The target is a PqqD family protein from an unclassified Sphingomonas.

Target sequence: MSDKVYRASEGVIFSEVEGETILLDTDSDKAFGLDAVAAHIWGLLQGDGKTRAQLIDAITQFYAVDRQLAGNDLDTLLDHLVDKKLVVCQLS

Starting binder: MSEDYFKFEFSLSENAKTPEEIKEKLLKALKKAIPSISKRIQKRMEKIIDKFAKILEEKRRRRR

Structure prediction before any mutation:
């Protein structure tokens, strides 16, 4: 029930081209293209990862949106990323 | 928005065995998924695809 930490899955490599972020999941042999918001969040999830609260803080500092809107959009995005196994979530 | 956060998603062929086959399939799929690709962007994508194909081939060779 503690804070969940989200981070990029280990088997996923990525590159940026002209503002587009392209992922290759080497475990599933799938390729993905991310939109700009998803690409931004993907960058925040590199390394040690971040909690939901840390991600909301980063979003509201970067975008001119309130925290509730940021949280709702973030939750939807994270669900997609976890469902695709591009992101893992673990209790801290 | 109600849209996906993914501009594209596709599977690579499991039967691509050589580096050239892997690169050909990746490039074909990405061109199809991103229809407005300039020559400059396509060249950069080919470079990324070459890197991806090498990594994928090595992983398949090791069977991990």
């Amino acid at each position: 029930m503690s804070d969940k930490v989200y981070r990029a899955s280990e088997g996923v490599i990525f590159s940026e081209v002209e503002g587009e972020t392209i992922l290759l999941d080497t475990d599933s042999d799938k390729a993905f293209g991310l939109d700009a918001v998803a690409a931004h969040i993907w960058g925040l999830l590199q390394g040690d990862g971040k909690t939901r609260a840390q991600l909301i803080d980063a979003i509201t500092q970067f975008y001119a949106v309130d925290r509730q809107l940021a949280g709702n959009d973030l939750d939807t995005l994270l669900d997609h990323l976890v469902d695709k196994k591009l992101v893992v979530c673990q209790l801290s | 928005m109600s849209e996906d956060y993914f501009k594209f998603e596709f599977s690579l062929s499991e039967n691509a065995k050589t580096p050239e086959e892997i690169k050909e399939k990746l490039l074909k799929a990405l061109k199809k998924a991103i229809p407005s690709i300039s020559k400059r962007i396509q060249k950069r994508m080919e470079k990324i695809i070459d890197k991806f194909a090498k990594i994928l081939e090595e992983k398949r060779r090791r069977r991990r």

All structures and binding changes here are computed predictions, not measurements.

## Leu56Phe

Binder Leu56, on the second helix, only grazes target Thr26 and Asp29. What does Leu56Phe do to binding? Essentially nothing, the prediction says, so the starting design remains the running best. The ring settles against Asp29, but a charged carboxylate probably offers a hydrophobic group little reward.

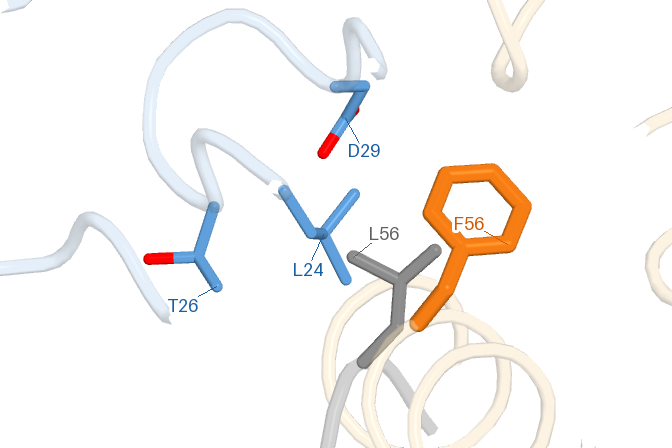
Leu56Phe near target Leu24, Thr26 and Asp29, with the old side chain gray, the new one orange and target residues blue. Here and below, any dashes link polar atoms that lie close in one sampled model; only those that persist from model to model count as bonds in the text.

## Glu9Gly

Glu9, on the binder's strand, forms salt bridges with target Lys30 and Lys84 and rests against Phe32. Does Glu9Gly hurt or help? It hurts predicted binding, and Glu9 stays. The variant has no reliable modelled placement. Glycine cannot make those salt bridges, and its flexibility may also loosen the strand.

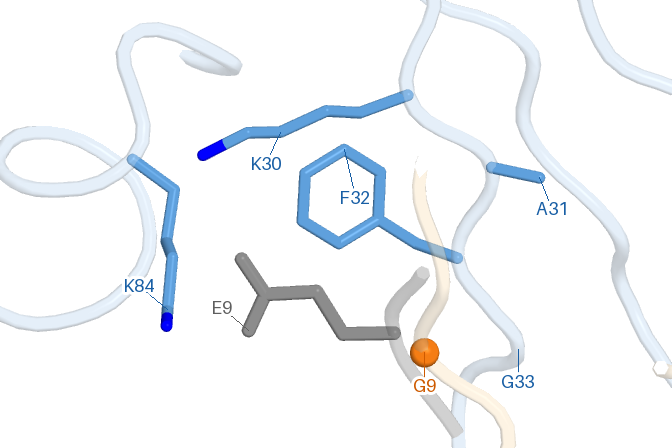
Glu9Gly laid onto the earlier design's pose, beside target Lys30, Phe32 and Lys84.

## Met45Phe

Met45, on the binder's second helix, touches target Val17. Would the Met45Phe variant outcompete the running best? Plausibly yes: it is predicted to bind better and becomes the running best.

Phe45 keeps Val17 and also reaches target Ser15, Glu20 and Ile22. The broad ring seems to cover this patch more fully than slender methionine, enough to outweigh a lost salt bridge between binder Lys59 and target Asp27.

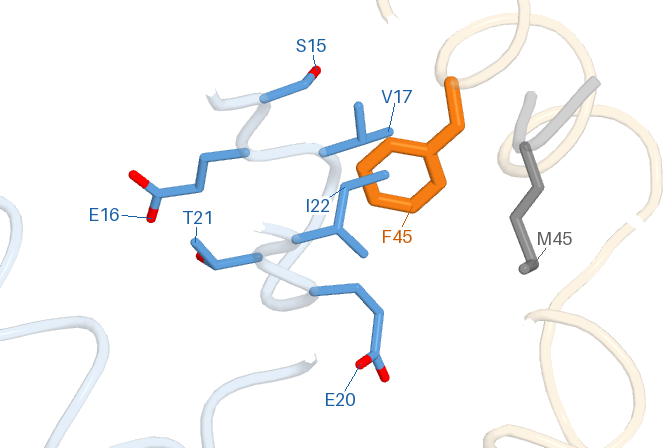
Met45Phe with target Ser15, Val17, Glu20 and Ile22.

## Lys7Glu

Binder Lys7 pairs with target Glu20, lies against Leu34 and Asp35, and shares a backbone hydrogen bond with Gly33. Is the Lys7Glu variant worse at binding than the running best? Yes, it is predicted to be far worse, and is dropped. No trustworthy bound arrangement emerges. Reversing the charge beside acidic Glu20 and Asp35 probably turns attraction into repulsion.

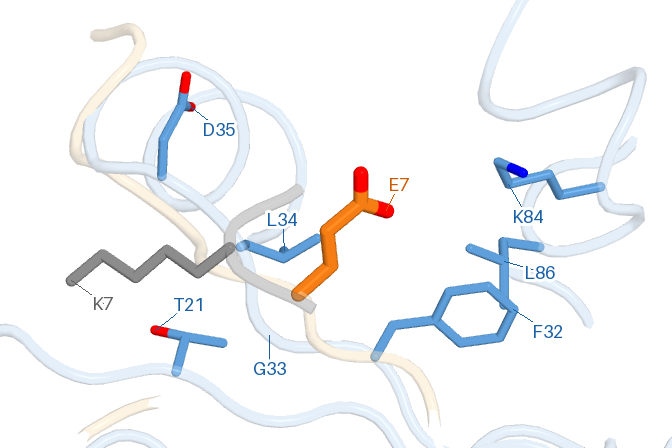
Lys7Glu superimposed on the earlier design's pose, near target Gly33, Leu34 and Asp35.

## Glu9Gly alongside Phe45

With Phe45 in place, binder Glu9 still bridges target Lys30 and Lys84 and touches Phe32. How does Glu9Gly affect binding now? It greatly impairs predicted binding and is set aside. Again the binder cannot be placed with confidence, which suggests that better packing on the helix cannot replace what glutamate gives the strand.

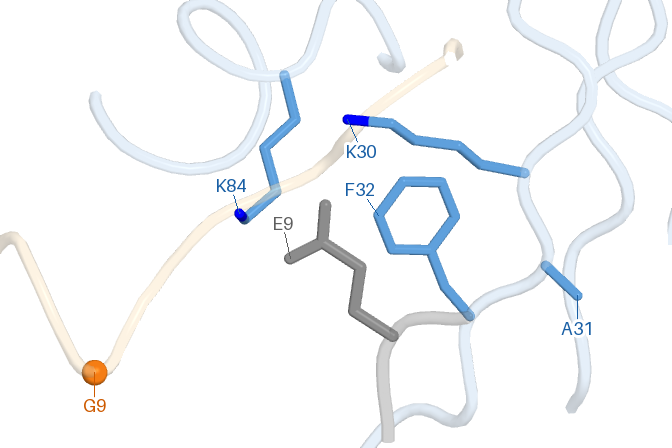
Glu9Gly overlaid on the earlier design's pose, with target Lys30, Ala31, Phe32 and Lys84.

## Phe6Gln

Phe6, in the loop before the binder's strand, nestles among target Phe32, Leu34, Leu81, Lys84 and Leu86. Is Phe6Gln a help or a hindrance? A severe hindrance to modelled binding, so Phe6 remains. The variant's position on the target is uncertain. This largely hydrophobic pocket probably suits a ring much better than an amide, which needs hydrogen bond partners when it leaves water.

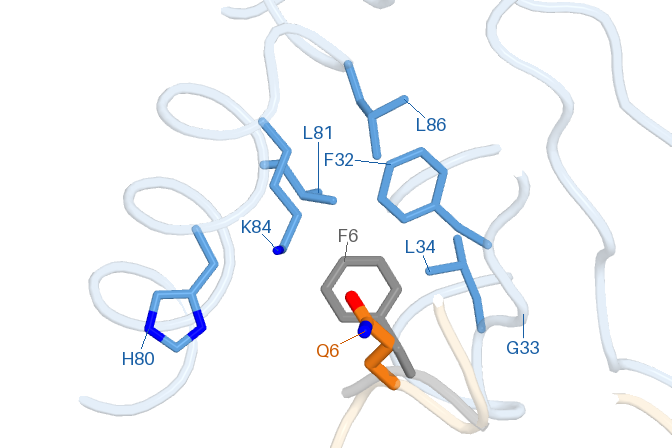
Phe6Gln among target Phe32, Leu34, Leu81, Lys84 and Leu86.

## Phe8Ser

On the binder's strand, Phe8 contacts target Ile22, Ala31, Phe32 and Gly33, and hydrogen bonds to Gly33 backbone to backbone. Would the Phe8Ser variant beat the running best to the target? No, it is expected to lose badly, and is discarded. The prediction settles on no dependable complex. Serine could in principle make the same backbone bond, so the likely cost is the ring's missing nonpolar bulk.

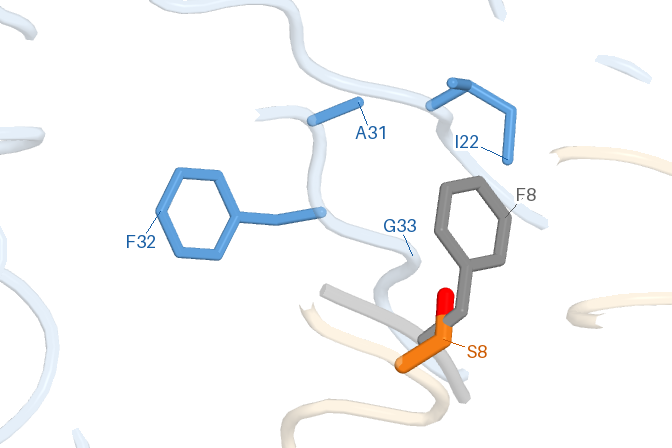
Phe8Ser beside target Ile22, Ala31, Phe32 and Gly33.

## Phe52Lys

Phe52, on the binder's second helix, lies across target Ile13, Leu24, Asp25, Thr26 and Asp29. Does the Phe52Lys variant bind less well than the running best? Yes, far less well by prediction, so Phe52 is kept. No convincing binding mode is found. The nearby aspartates might seem to invite lysine, but covering hydrophobic Ile13 and Leu24 with a ring apparently matters more.

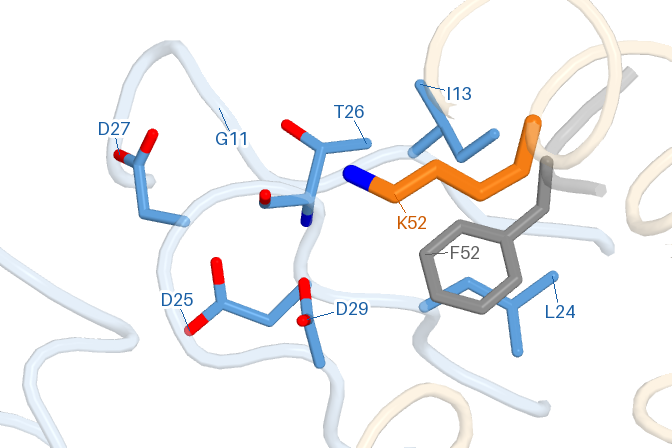
Phe52Lys laid onto the earlier design's pose, near target Ile13, Leu24, Asp25, Thr26 and Asp29.

## Ile48Tyr

One helical turn earlier, binder Ile48 touches target Ile13, Ser15 and Leu24. What happens to binding with Ile48Tyr? It weakens in the prediction, and the running best stands. Tyrosine keeps Ser15 and meets target Phe14, but gives up Ile13 and Leu24. The longer, polar-tipped ring probably fits that hydrophobic spot less snugly than compact isoleucine.

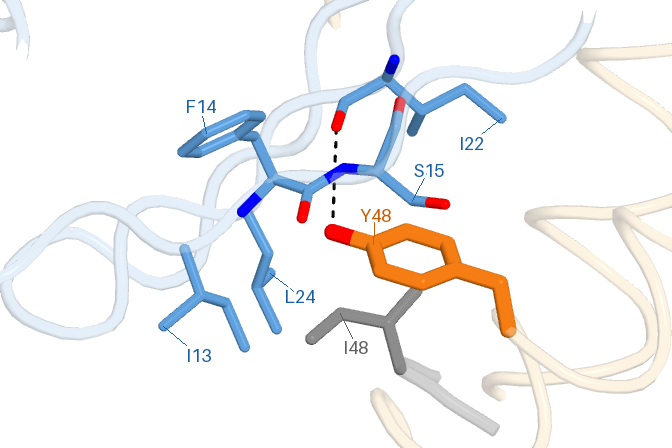
Ile48Tyr with target Ile13, Phe14, Ser15 and Leu24.

## Ser11Thr

Ser11, at the end of the binder's strand, just brushes target Asp29 and Lys30. Does Ser11Thr help binding or hurt it? Neither, as computed, and serine stays. Threonine leans on Lys30, but its extra methyl group presumably buries too little surface to matter.

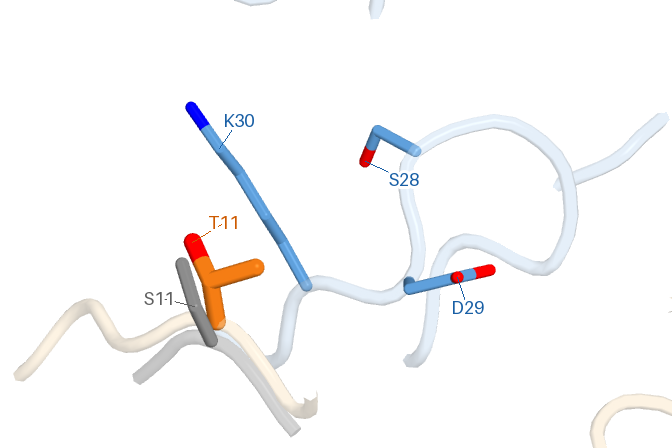
Ser11Thr near target Ser28, Asp29 and Lys30.

## Phe45Leu

Binder Phe45 spans target Ser15, Val17, Glu20 and Ile22. Could the Phe45Leu variant outcompete the running best? No, its predicted binding is weaker, so Phe45 carries on.

Leucine reaches only Val17, as methionine did, and the salt bridge from binder Lys59 to target Asp27 returns. The ring's wider coverage again appears to be worth more than that charge pair.

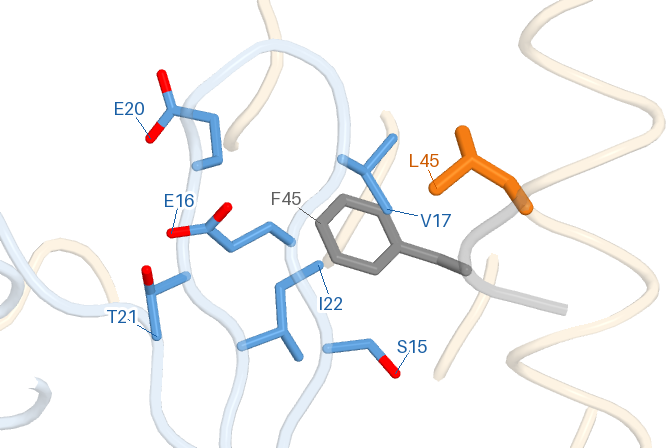
Phe45Leu beside target Ser15, Val17, Glu20 and Ile22.

## Phe10Trp

In the running best, strand residue Phe10 holds target Ala31 through a backbone hydrogen bond. Is the Phe10Trp variant a poorer binder? No, it is predicted to be far better, and takes over as the running best.

Trp10 keeps the bond and also presses against Ala31. Elsewhere, binder Leu26 now meets target Ala31 and binder Ile49 meets target Ile22, while binder Phe52 loses target Ile13. The larger ring may adjust how the binder's strand and helices fit together, improving the surface they jointly present.

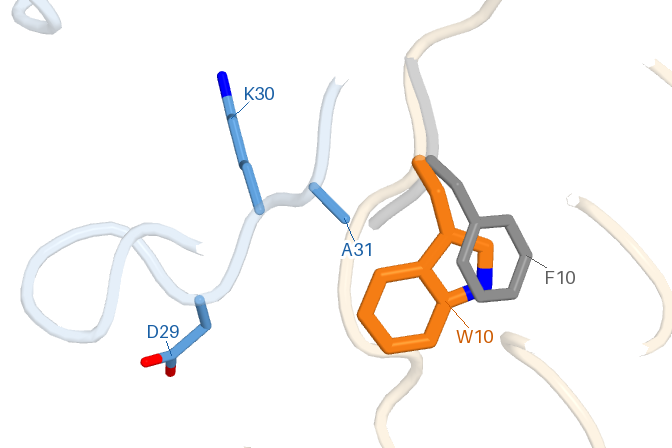
Phe10Trp with target Asp29, Lys30 and Ala31.

## Lys7Asn

Binder Lys7 still has its salt bridge to target Glu20, its backbone bond to Gly33 and its contacts with Leu34 and Asp35. What does Lys7Asn mean for binding? A predicted loss, so lysine is retained.

Asparagine keeps the backbone bond, sits against Gly33 and hydrogen bonds to the Leu34 backbone, but the salt bridge is gone. A neutral residue hurts here and an acidic one hurt greatly, which points to the value of positive charge.

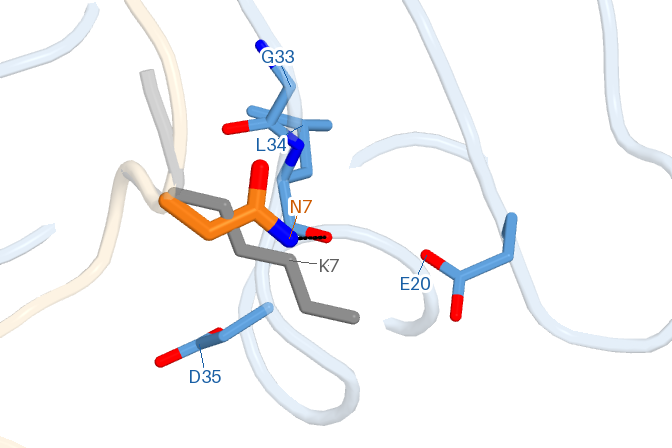
Lys7Asn near target Glu20, Gly33, Leu34 and Asp35.

## Tyr5Phe

Binder Tyr5, in the opening loop, rests on target Thr76, Leu77 and His80 and shares a backbone hydrogen bond with Asp35. Does Tyr5Phe strengthen or weaken binding? Neither, in the prediction, and tyrosine remains. Phenylalanine preserves all of this and adds target Ala38. The ring and backbone seem to do the work, with the hydroxyl dispensable.

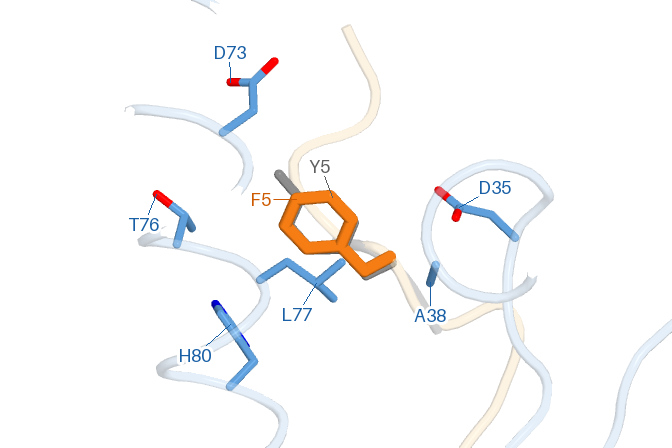
Tyr5Phe among target Asp35, Ala38, Thr76, Leu77 and His80.

## Arg44Lys

Arg44, on the binder's second helix, lies against target Val17. Would the Arg44Lys variant win a contest with the running best? Plausibly not; they are predicted to be evenly matched, and arginine stays. Lysine keeps Val17 and forms a salt bridge with target Glu18. Such a pair may gain little overall, since both charges already interact well with water.

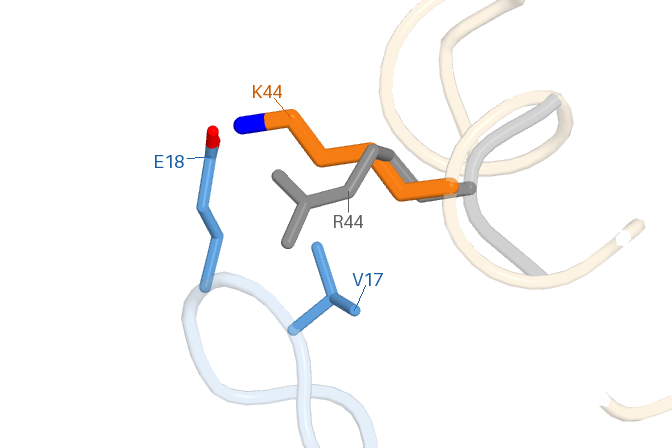
Arg44Lys beside target Val17 and Glu18.

## Phe45Ile

Binder Phe45 continues to cover target Ser15, Val17, Glu20 and Ile22. Is the Phe45Ile variant worse at binding than the running best? Yes, its computed binding is much worse, and it is not kept. It yields no credible docked structure. Like methionine and leucine, isoleucine lacks a broad flat face, and its branch next to the backbone may fit this helical site especially poorly.

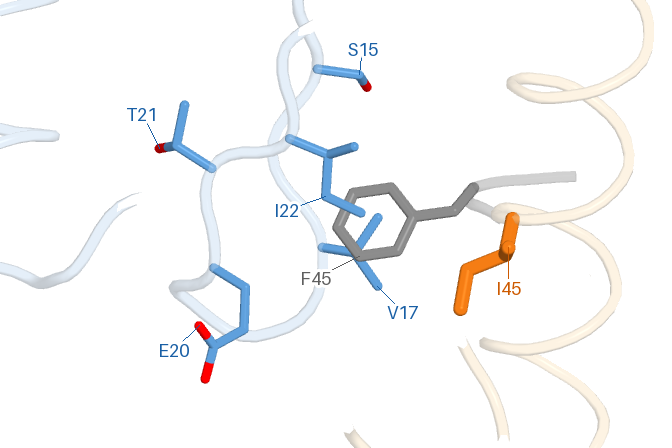
Phe45Ile near target Ser15, Val17, Glu20 and Ile22.

## Leu26Met

Leu26, on the binder's first helix, touches target Ala31. How does binding respond to Leu26Met? It is predicted to fall sharply, so leucine stays.

Methionine only skims target Leu24 and Ala31. Binder Ile48 loses target Ile13 and Phe14, and binder Ile49 loses target Ile22, although binder Glu9 gains packing against target Lys84. These scattered losses suggest that Leu26 helps hold the second helix in position.

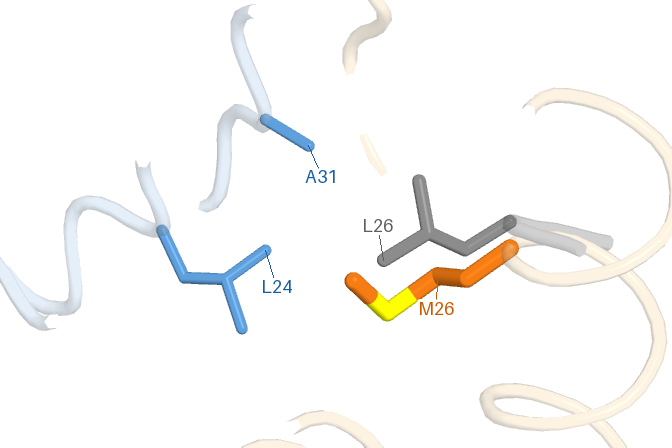
Leu26Met with target Leu24 and Ala31.

## Asp4Lys

Asp4, in the binder's opening loop, makes no lasting contact with the target. Does Asp4Lys hurt or help? It helps predicted binding, and the variant becomes the running best.

Lys4 merely grazes target His80, which hardly explains the gain. However, binder Glu3 gains a salt bridge to target Lys84, and binder Lys7 and Ile41 settle against target Gly33 and Glu20, respectively. The swap may act indirectly, by changing the loop's charge balance and position.

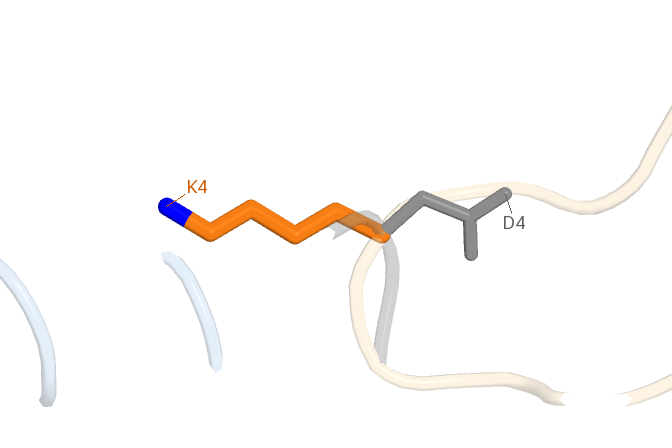
Asp4Lys, with no target residue close enough to be drawn.

## What this target wants

The best design overall carries Met45Phe, Phe10Trp and Asp4Lys. It is predicted to bind far better than the start, with a confidently modelled interface.

Final binder: MSEKYFKFEWSLSENAKTPEEIKEKLLKALKKAIPSISKRIQKRFEKIIDKFAKILEEKRRRRR

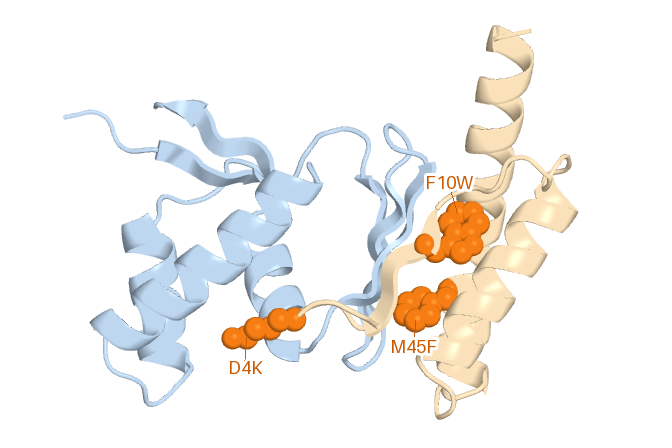
The whole final complex, with the target pale blue, the binder pale orange and side chains that differ from the start as orange spheres.

The predictions favor a binder strand that pairs with the target backbone at Ala31 and Gly33, supported by aromatic side chains. Binder position 5 accepts tyrosine or phenylalanine, Phe6 fills the pocket around target Phe32 and Leu81, Phe8 covers target Ile22 and Ala31, and position 10 prefers tryptophan. Between the rings, they favor matched charges: binder Lys7 opposite target Glu20, and binder Glu9 opposite target Lys30 and Lys84.

On the binder's helices, the predictions favor particular hydrophobic shapes: phenylalanine at 45 and 52, compact isoleucine at 48 and leucine at 26. In the opening loop, lysine does better than aspartate at 4, probably indirectly.

They argue against removing the strand's charges or reversing that of Lys7, putting polar residues in place of Phe6, Phe8 or Phe52, and treating hydrophobic side chains as interchangeable. The extra contacts from the swaps at binder positions 11, 44 and 56 leave predicted binding about the same.